Sequence changes in a nanobody designed against a bacterial DUF2958 domain-containing protein

Target, the DUF2958 domain-containing protein: MKLLTAADRRALPALYAQESRGYDAVAYVKFFDPCGAATWYITEFDGDDILFGLCDLGFGEPELGYVNLSELQAVRGPLGLGVERDLYWTPRALRECAVSGVLR

Starting nanobody (the binder, numbered sequentially along its chain): DVQLVESGGGSVQAGGSLRLSCAASGRVDDVHEMAWFRQAPGKEREFVVAIFPQISFKSYADSVKGRFTISVDNAKDTVYLQMNSLKPEDTAVYYCAAIEYFQGRSGSAQYWGLGTQVTVSS

Predicted structure:
């Protein structure tokens, strides 16, 4: 499944463009695994394959990191379900998405 | 059901290394995600690392980032945790955990191993 629209590609800034913003960085796109609890809030994109964002693998410990667009698009779970783009997502700051791994 | 068995724990001096294994058996095709957690005496269980097998991204707790590396051997249905530059603060029982597909609750593992003790002396 194609996860990025042309609009997404225009909206996503380059890698490191939001580095100084910390948790004020805007997540423009949300992906999720319908077969589990994993969620990715994407803030930056290199224009090719490298995404950056807040990655929650379903254990309640979201972490900023890099993921490959090609890998997310290739994920297949039961019933042939893959990673999906949240069609109702509106851009918002990371601090509004999930608590980061700063929790102690 | 899925059974998880940890091994590789032991005692080591600070600065040393250990490699933990988590072997999965039973209905392993139902396992979606895997993680390592740890619990020191008198403390709450804390997250160490998680993996989503179909992607290369791995989520590490800040306290272990750069020192611990998770890997998977799908042929053996086994997950490994390579622990380098160990510190006394890493002393804990280490648990392997797994989430089955269609798990509806975030932050909950469905299957847990019995744990393996890691002791790091100064």
């Amino acid at each position: 499944m194609k996860l990025l629209t042309a609009a997404d590609r225009r909206a996503l800034p380059a890698l490191y463009a939001q580095e100084s913003r910390g948790y004020d960085a805007v997540a423009y796109v949300k992906f999720f695994d319908p077969c589990g609890a994993a969620t990715w809030y994407i803030t930056e994109f290199d224009g090719d394959d490298i995404l950056f964002g807040l990655c929650d693998l379903g254990f309640g410990e979201p972490e900023l990191g890099y993921v490959n667009l090609s890998e997310l698009q290739a994920v297949r779970g039961p019933l042939g379900l893959g990673v999906e783009r949240d069609l109702y997502w509106t851009p918002r700051a990371l601090r509004e998405c999930a608590v980061s791994g700063v929790l102690r | 059901d899925v059974q998880l068995v940890e091994s590789g724990g032991g005692s080591v001096q600070a600065g040393g290394s250990l490699r933990l294994s988590c072997a999965a058996s039973g209905r392993v095709d139902d396992v979606h995600e895997m993680a390592w957690f740890r619990q020191a005496p008198g403390k709450e269980r804390e997250f160490v690392v998680a993996i989503f097998p179909q992607i290369s991204f791995k989520s590490y707790a800040d306290s272990v980032k750069g020192r611990f590396t998770i890997s998977v051997d799908n042929a053996k249905d086994t997950v490994y945790l390579q622990m380098n530059s160990l510190k006394p603060e890493d002393t804990a029982v280490y648990y392997c955990a797994a989430i089955e597909y269609f798990q509806g609750r975030s932050g909950s593992a469905q299957y847990w191993g019995l744990g393996t003790q890691v002791t790091v002396s100064s």

All structures and effects described here were predicted computationally and assessed at the binding interface, not measured.

(1) Ile55Leu/Ser56Gly/Phe57Leu, in CDR2, was much less likely to bind, by the model, than the starting design, which was the first baseline. Leu55 kept isoleucine's contacts with target Trp40, Glu71 and Leu72, but Gly56 lost serine's hydrogen bonds to target Asn68 and Glu71. The leucine replacing Phe57 left target Cys55, Leu57, Gly65 and Val67 for Trp40. The nanobody shifted, and its Phe102 lost hold of target Cys35. No single change could be blamed.

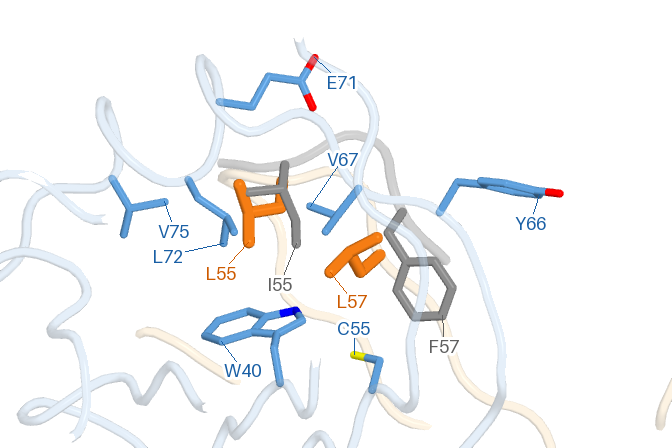
Ile55Leu and Phe57Leu near target Trp40, Cys55, Val67 and Glu71, with old side chains gray, new ones orange and target residues blue. Throughout, dashed lines are the polar contacts of just the one model drawn; the discussion ignores those that don't recur across predictions.

(2) Ser59Gly, also in CDR2, was more likely to bind, by the model, and became the baseline. Serine had rested against target Leu57 and hydrogen-bonded to Glu63, whereas glycine only grazed them. The backbone hydrogen bond from binder Tyr60 to target Glu63 also disappeared. These losses did not explain the gain, although a tight site might favor the smallest residue.

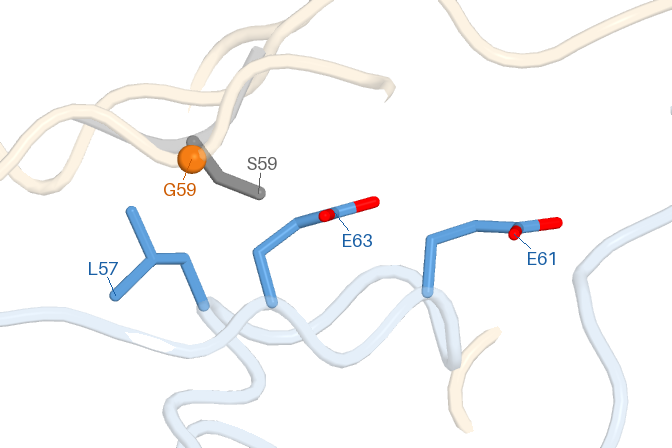
Ser59Gly beside target Leu57, Glu61 and Glu63.

(3) Ser56Asp/Arg105Glu made binding much less likely in the model, which could not place the nanobody reliably. Ser56 had hydrogen-bonded to Glu71 in a target helix, where aspartate would bring like charges together. Arg105, in CDR3, had only brushed target Pro34, Gly36 and Ala37. Repulsion at position 56 was a plausible but unisolated cause.

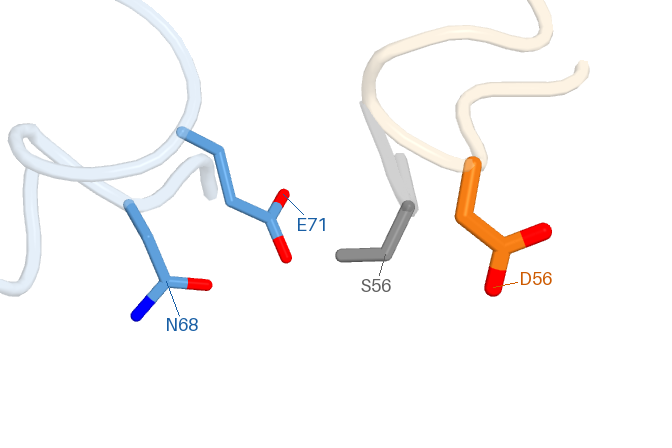
Ser56Asp beside target Asn68 and Glu71.

(4) Gly104Trp, in CDR3, left the nanobody much less likely to bind, by the model. Glycine had made only marginal contact with target Ala37 and Gly58. Tryptophan lay against the target loop at Cys35, Gly36 and Ala37, while binder Phe102 lost target Leu81. The ring may have disturbed the fit of CDR3 in this baseline, despite adding contact.

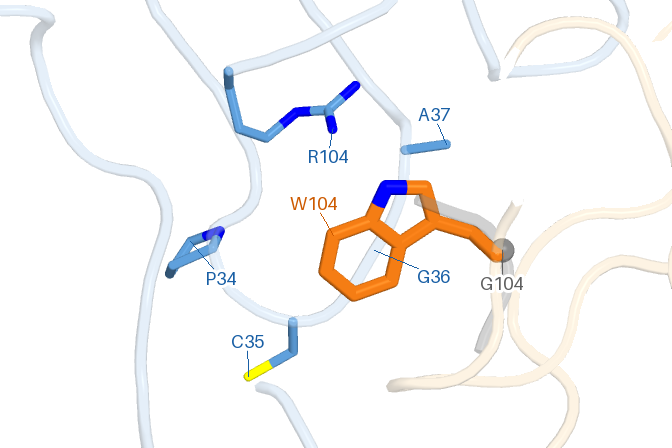
Binder Gly104Trp with target Pro34, Cys35, Gly36, Ala37 and Arg104.

(5) With Gly59Phe, the predicted likelihood of binding fell sharply, and no dependable arrangement of the complex emerged. Glycine had sat just within reach of target Leu57 and Glu63. Together with the gain from removing serine, this suggested that binder position 59 had little room for a side chain.

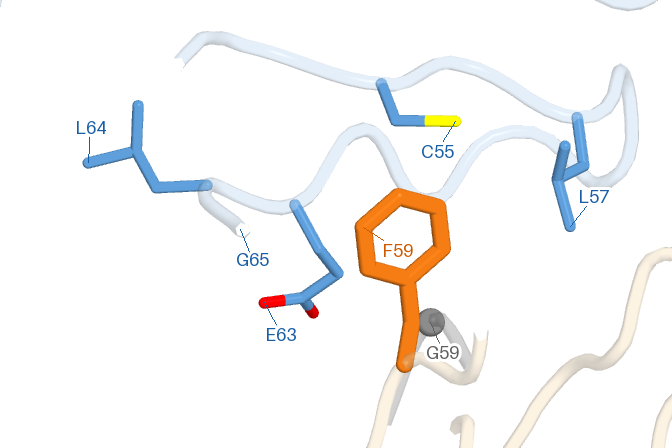
Binder Gly59Phe near target Cys55, Leu57, Glu63 and Gly65.

(6) Gly107Asp, in CDR3, was about as likely to bind as the baseline, by the model, and was not kept. Glycine had skimmed target Gly58, Phe59, Gly60 and Val102, and aspartate skimmed only Phe59. Binder Ser56 regained a hydrogen bond to target Asn68. Position 107 appeared peripheral enough to tolerate a charge.

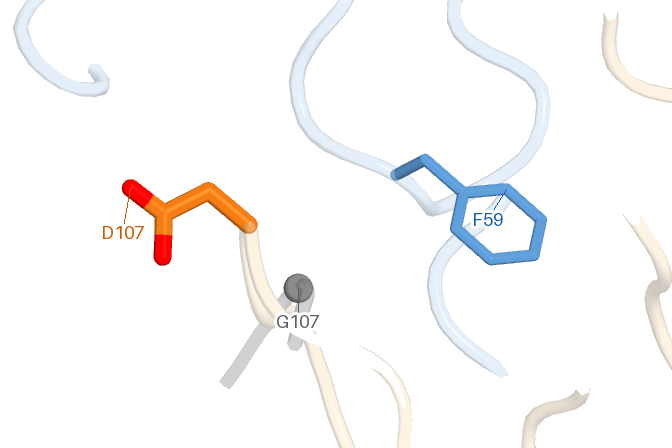
Gly107Asp near target Phe59, with the earlier binder superimposed on the new complex.

(7) Phe57Ile/Ile99Trp was much less likely to bind, by the model, and its position on the target was uncertain. Phe57 had covered target Cys55, Leu57, Gly65 and Val67, a largely nonpolar patch that branched isoleucine might cover poorly. Ile99, in CDR3, had met target Gly58 and Phe59, where tryptophan might be too bulky. Either change could have been responsible.

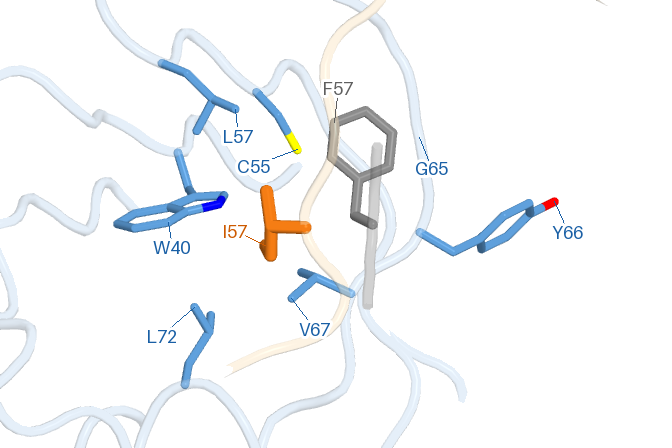
Phe57Ile near target Trp40, Cys55, Leu57, Gly65 and Val67.

(8) For Phe52Leu/Ala97Val/Ser108Arg, the model rated binding much less likely and found no convincing complex. Phe52, in CDR2, had nestled among target Asp33, Ala38, Trp40, Leu57 and Val75. In CDR3, Ala97 had hardly reached target Phe59, and Ser108 had no consistent partner. Loss of the well-surrounded ring was the simplest explanation, though it was not tested alone.

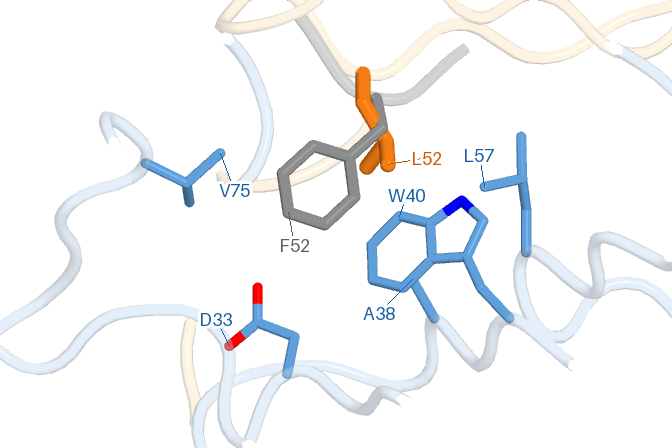
Phe52Leu among target Asp33, Ala38, Trp40, Leu57 and Val75.

(9) Gly107Glu left the modelled likelihood of binding essentially unchanged and was not adopted. Glutamate gave up glycine's faint contacts around target Phe59 and formed no lasting ones. As with aspartate, the charge probably stayed exposed to solvent.

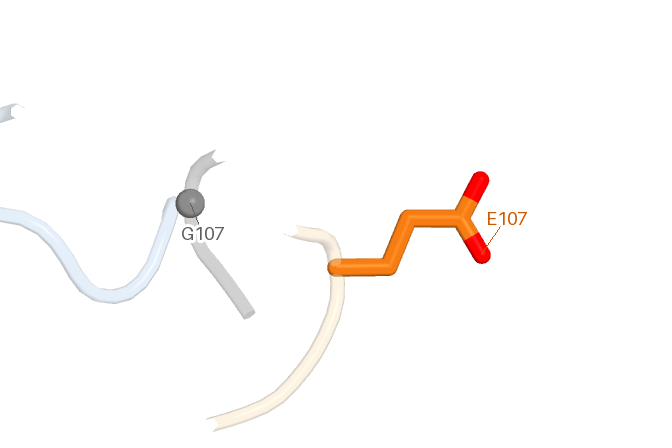
Gly107Glu with the earlier binder superimposed on the new complex, and no target residue near enough to be drawn.

(10) Phe102Trp, in CDR3, was neither more nor less likely to bind, by the model, so the baseline stood. Both rings lay against target Cys35, Pro78 and Leu81, and both residues formed a main-chain hydrogen bond with Cys35. The site evidently accepted a larger aromatic without rewarding it.

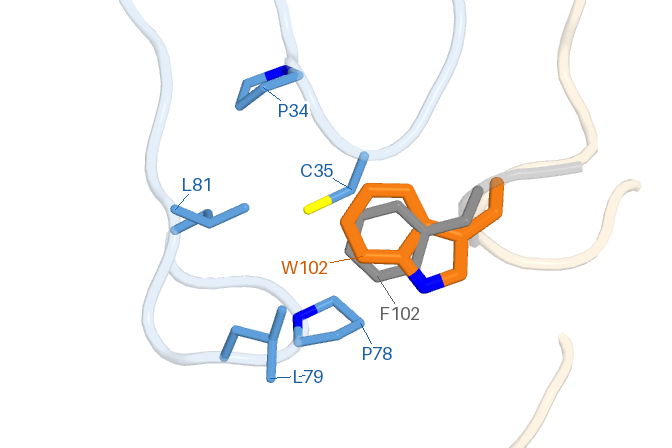
Phe102Trp beside target Cys35, Pro78 and Leu81.

(11) Gln54Ser/Ser56Gly/Gly107Glu was predicted to be much less likely to bind and could not be docked with confidence. Gln54 had touched target Val75 and hydrogen-bonded to the backbone of Arg76, a reach that serine probably lacked. Gly56 had no hydroxyl to offer target Glu71. Because Gly107Glu alone was neutral, suspicion fell on one or both CDR2 changes.

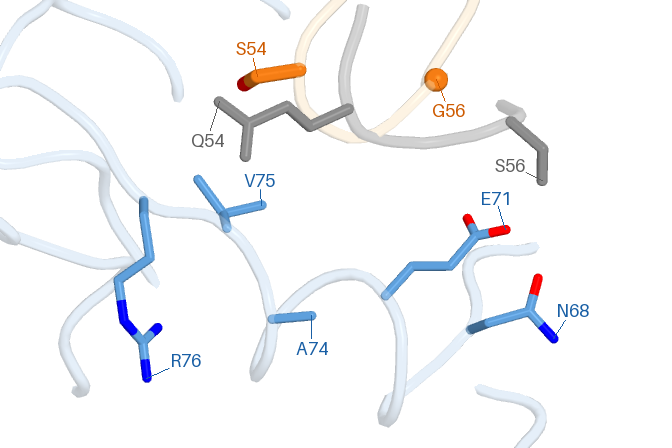
Gln54Ser and Ser56Gly near target Asn68, Glu71, Val75 and Arg76, with the mutant superimposed on the earlier complex.

(12) Ile51Leu/Ser56Met/Phe57Leu greatly lowered the modelled chance of binding, leaving no trustworthy complex. Ile51 had been at the fringe of target Leu57. Methionine removed the hydroxyl that bonded to target Glu71, and leucine replaced the ring over target Cys55, Leu57, Gly65 and Val67. As in the first mutant, positions 56 and 57 changed together, so their effects could not be separated.

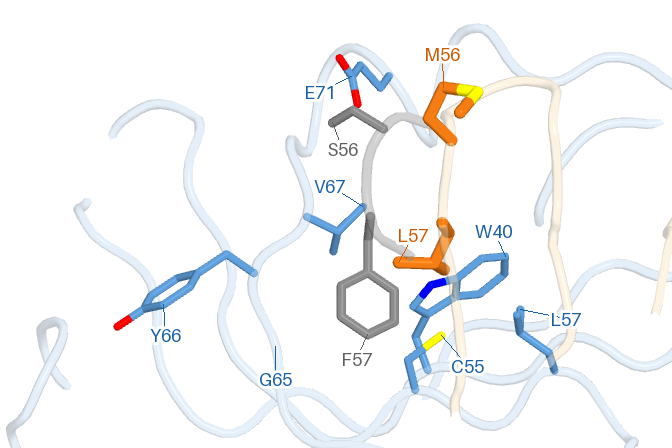
Ser56Met and Phe57Leu near target Cys55, Leu57, Val67 and Glu71.

(13) Glu33Asp/Gln54Asn/Phe102Trp was much less likely to bind, by the model, with no well-defined placement. Glu33, in CDR1, had leaned on target Phe59 close to the like-charged target Asp33; aspartate kept that charge on a shorter side chain. Asparagine may have fallen short of the target Arg76 backbone that Gln54 reached. Phe102Trp had been neutral alone, which pointed to the shortened residues.

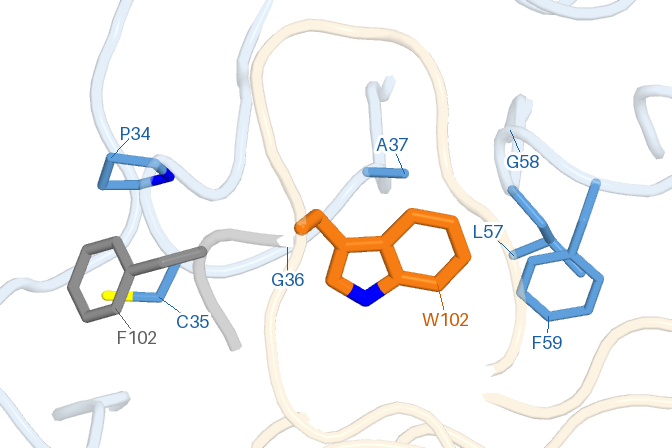
Phe102Trp with target Pro34, Cys35, Gly36, Ala37 and Phe59.

(14) Arg105Trp made no appreciable difference to the predicted likelihood of binding and was not retained. Arginine had brushed target Pro34, Gly36 and Ala37, and tryptophan brushed only Gly36. The positive charge seemed dispensable, consistent with Ser56Asp having been the more damaging change in the third mutant.

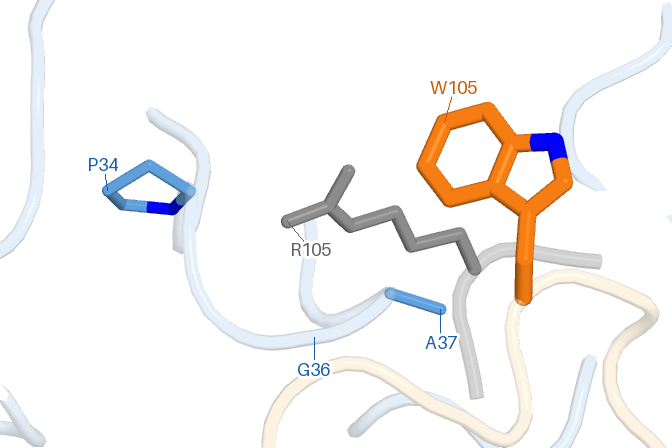
Arg105Trp near target Pro34, Gly36 and Ala37.

(15) By the model, Phe57Tyr/Tyr101Lys was much less likely to bind, and its binding mode was unresolved. Tyrosine added a hydroxyl to the ring that lay on target Cys55, Leu57, Gly65 and Val67. Lysine replaced a CDR3 ring resting on target Cys35 and Pro78. Each change brought polarity to a mostly nonpolar surface, and either might have been costly.

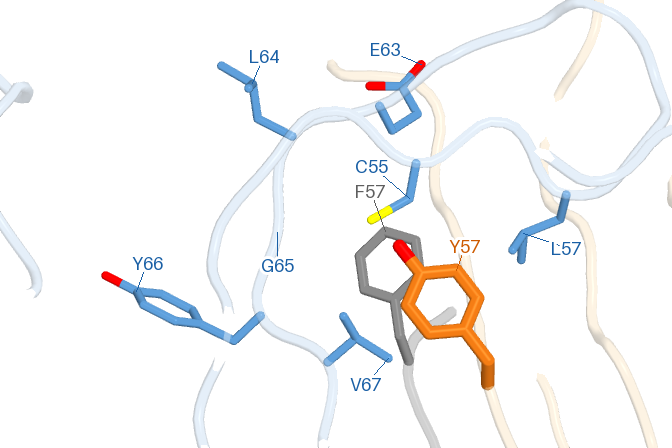
Phe57Tyr near target Cys55, Leu57, Gly65 and Val67, with the mutant superimposed on the earlier complex.

(16) Glu33Thr/Ile99Leu was more likely to bind, by the model, and was carried forward as the baseline. Threonine removed the negative charge near target Asp33, retained contact with target Phe59, and both touched target Leu57 and hydrogen-bonded to its backbone. Leu99 met target Gly58 and Phe59 as isoleucine had. Binder His32 lost its hydrogen bond to target Asp33. Trading repulsion for a backbone hydrogen bond could explain the gain, but neither change was tested separately.

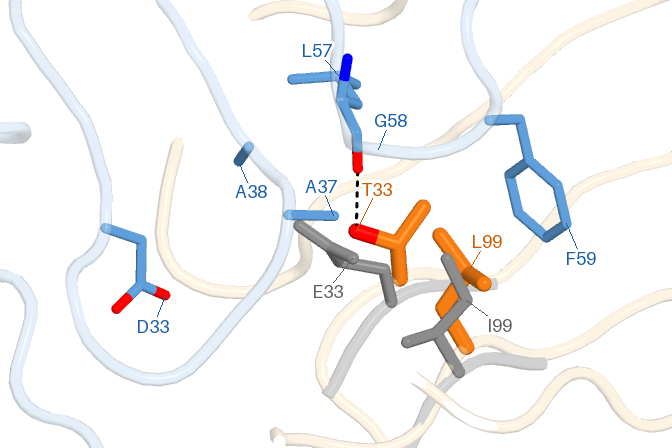
Glu33Thr and Ile99Leu near target Asp33, Leu57, Gly58 and Phe59.

(17) Val28Thr/Lys58Arg/Gly104Trp raised the modelled likelihood of binding and became the baseline. None of these positions, in CDR1, CDR2 and CDR3 respectively, held a persistent target contact before or after. Binder His32 regained its hydrogen bond to target Asp33 and settled against Asp33 and Ala38, while binder Thr33 and Ala97 lost target Phe59. Any benefit was presumably indirect and could not be assigned to one change. Unlike in the fourth mutant, Trp104 stayed off the target, so its effect appeared to depend on the surrounding sequence.

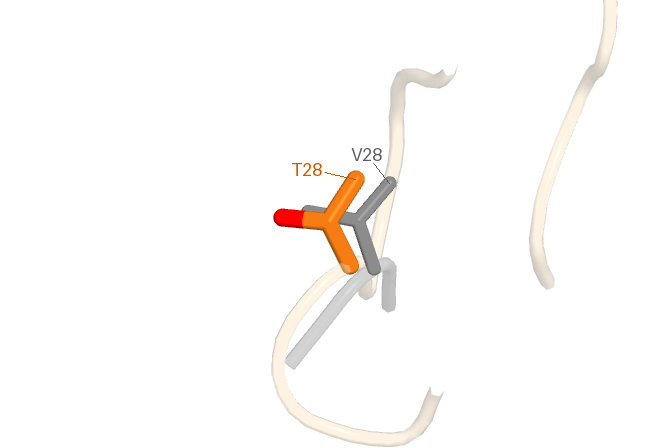
Val28Thr, with no target residue near enough to be drawn.

(18) Thr33Val/Ser56Arg was much less likely to bind, by the model, and was discarded. Valine touched target Leu57 and Phe59 but lacked threonine's hydrogen bond to the Leu57 backbone. Arginine formed a salt bridge with target Glu71 and kept the main-chain bond to it, but lost the bond to Asn68. Binder His32 also loosened from target Asp33 and Ala38. The salt bridge apparently did not offset the loss of one or both hydroxyls.

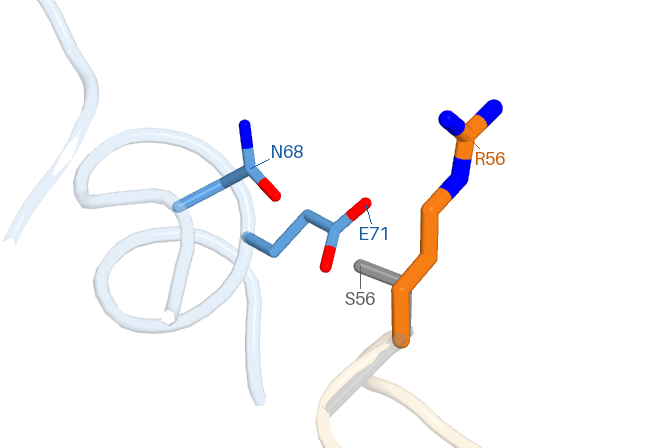
Ser56Arg beside target Asn68 and Glu71.

The best design was mutant 17, carrying Val28Thr/Glu33Thr/Lys58Arg/Ser59Gly/Ile99Leu/Gly104Trp. By the model, it was much more likely to bind than the starting nanobody, and its interface was predicted with confidence.

Final sequence: DVQLVESGGGSVQAGGSLRLSCAASGRTDDVHTMAWFRQAPGKEREFVVAIFPQISFRGYADSVKGRFTISVDNAKDTVYLQMNSLKPEDTAVYYCAALEYFQWRSGSAQYWGLGTQVTVSS

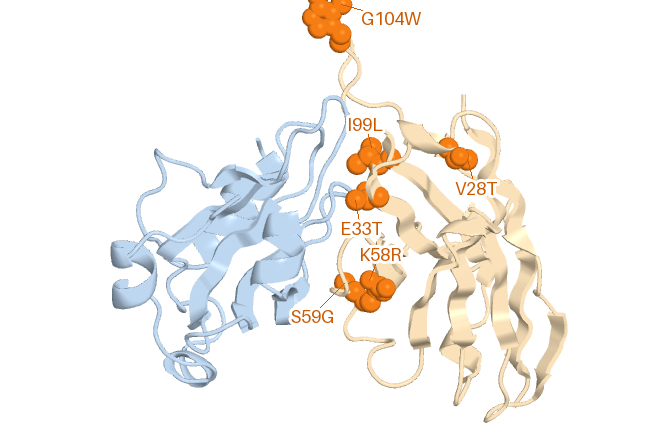
The final complex, with the target pale blue, the binder pale orange and side chains differing from the start shown as orange spheres.

The predictions favored a nonpolar CDR2 core, with binder Phe52 on target Trp40, Leu57 and Val75, Ile55 on Trp40 and Leu72, and Phe57 over Cys55, Leu57, Gly65 and Val67. Around it, they favored neutral hydrogen-bonding residues of suitable length: binder Ser56 for target Asn68 and Glu71, Gln54 for the Arg76 backbone, Thr33 for the Leu57 backbone and His32 for Asp33. In CDR3, aromatics at 101 and 102 covered the target loops at Cys35 and Pro78, with either phenylalanine or tryptophan accepted at 102. Binder Ala35, Phe37 and Leu99 met target Phe59, and glycine was preferred at binder position 59.

The predictions disfavored bulk at binder position 59 and every mutant that replaced Phe52, Gln54, Ser56 or Phe57, although those residues were only changed in combinations. They also suggested keeping acidic side chains away from target Asp33 and Glu71. The peripheral binder positions 105 and 107 tolerated single changes but offered no predicted gain.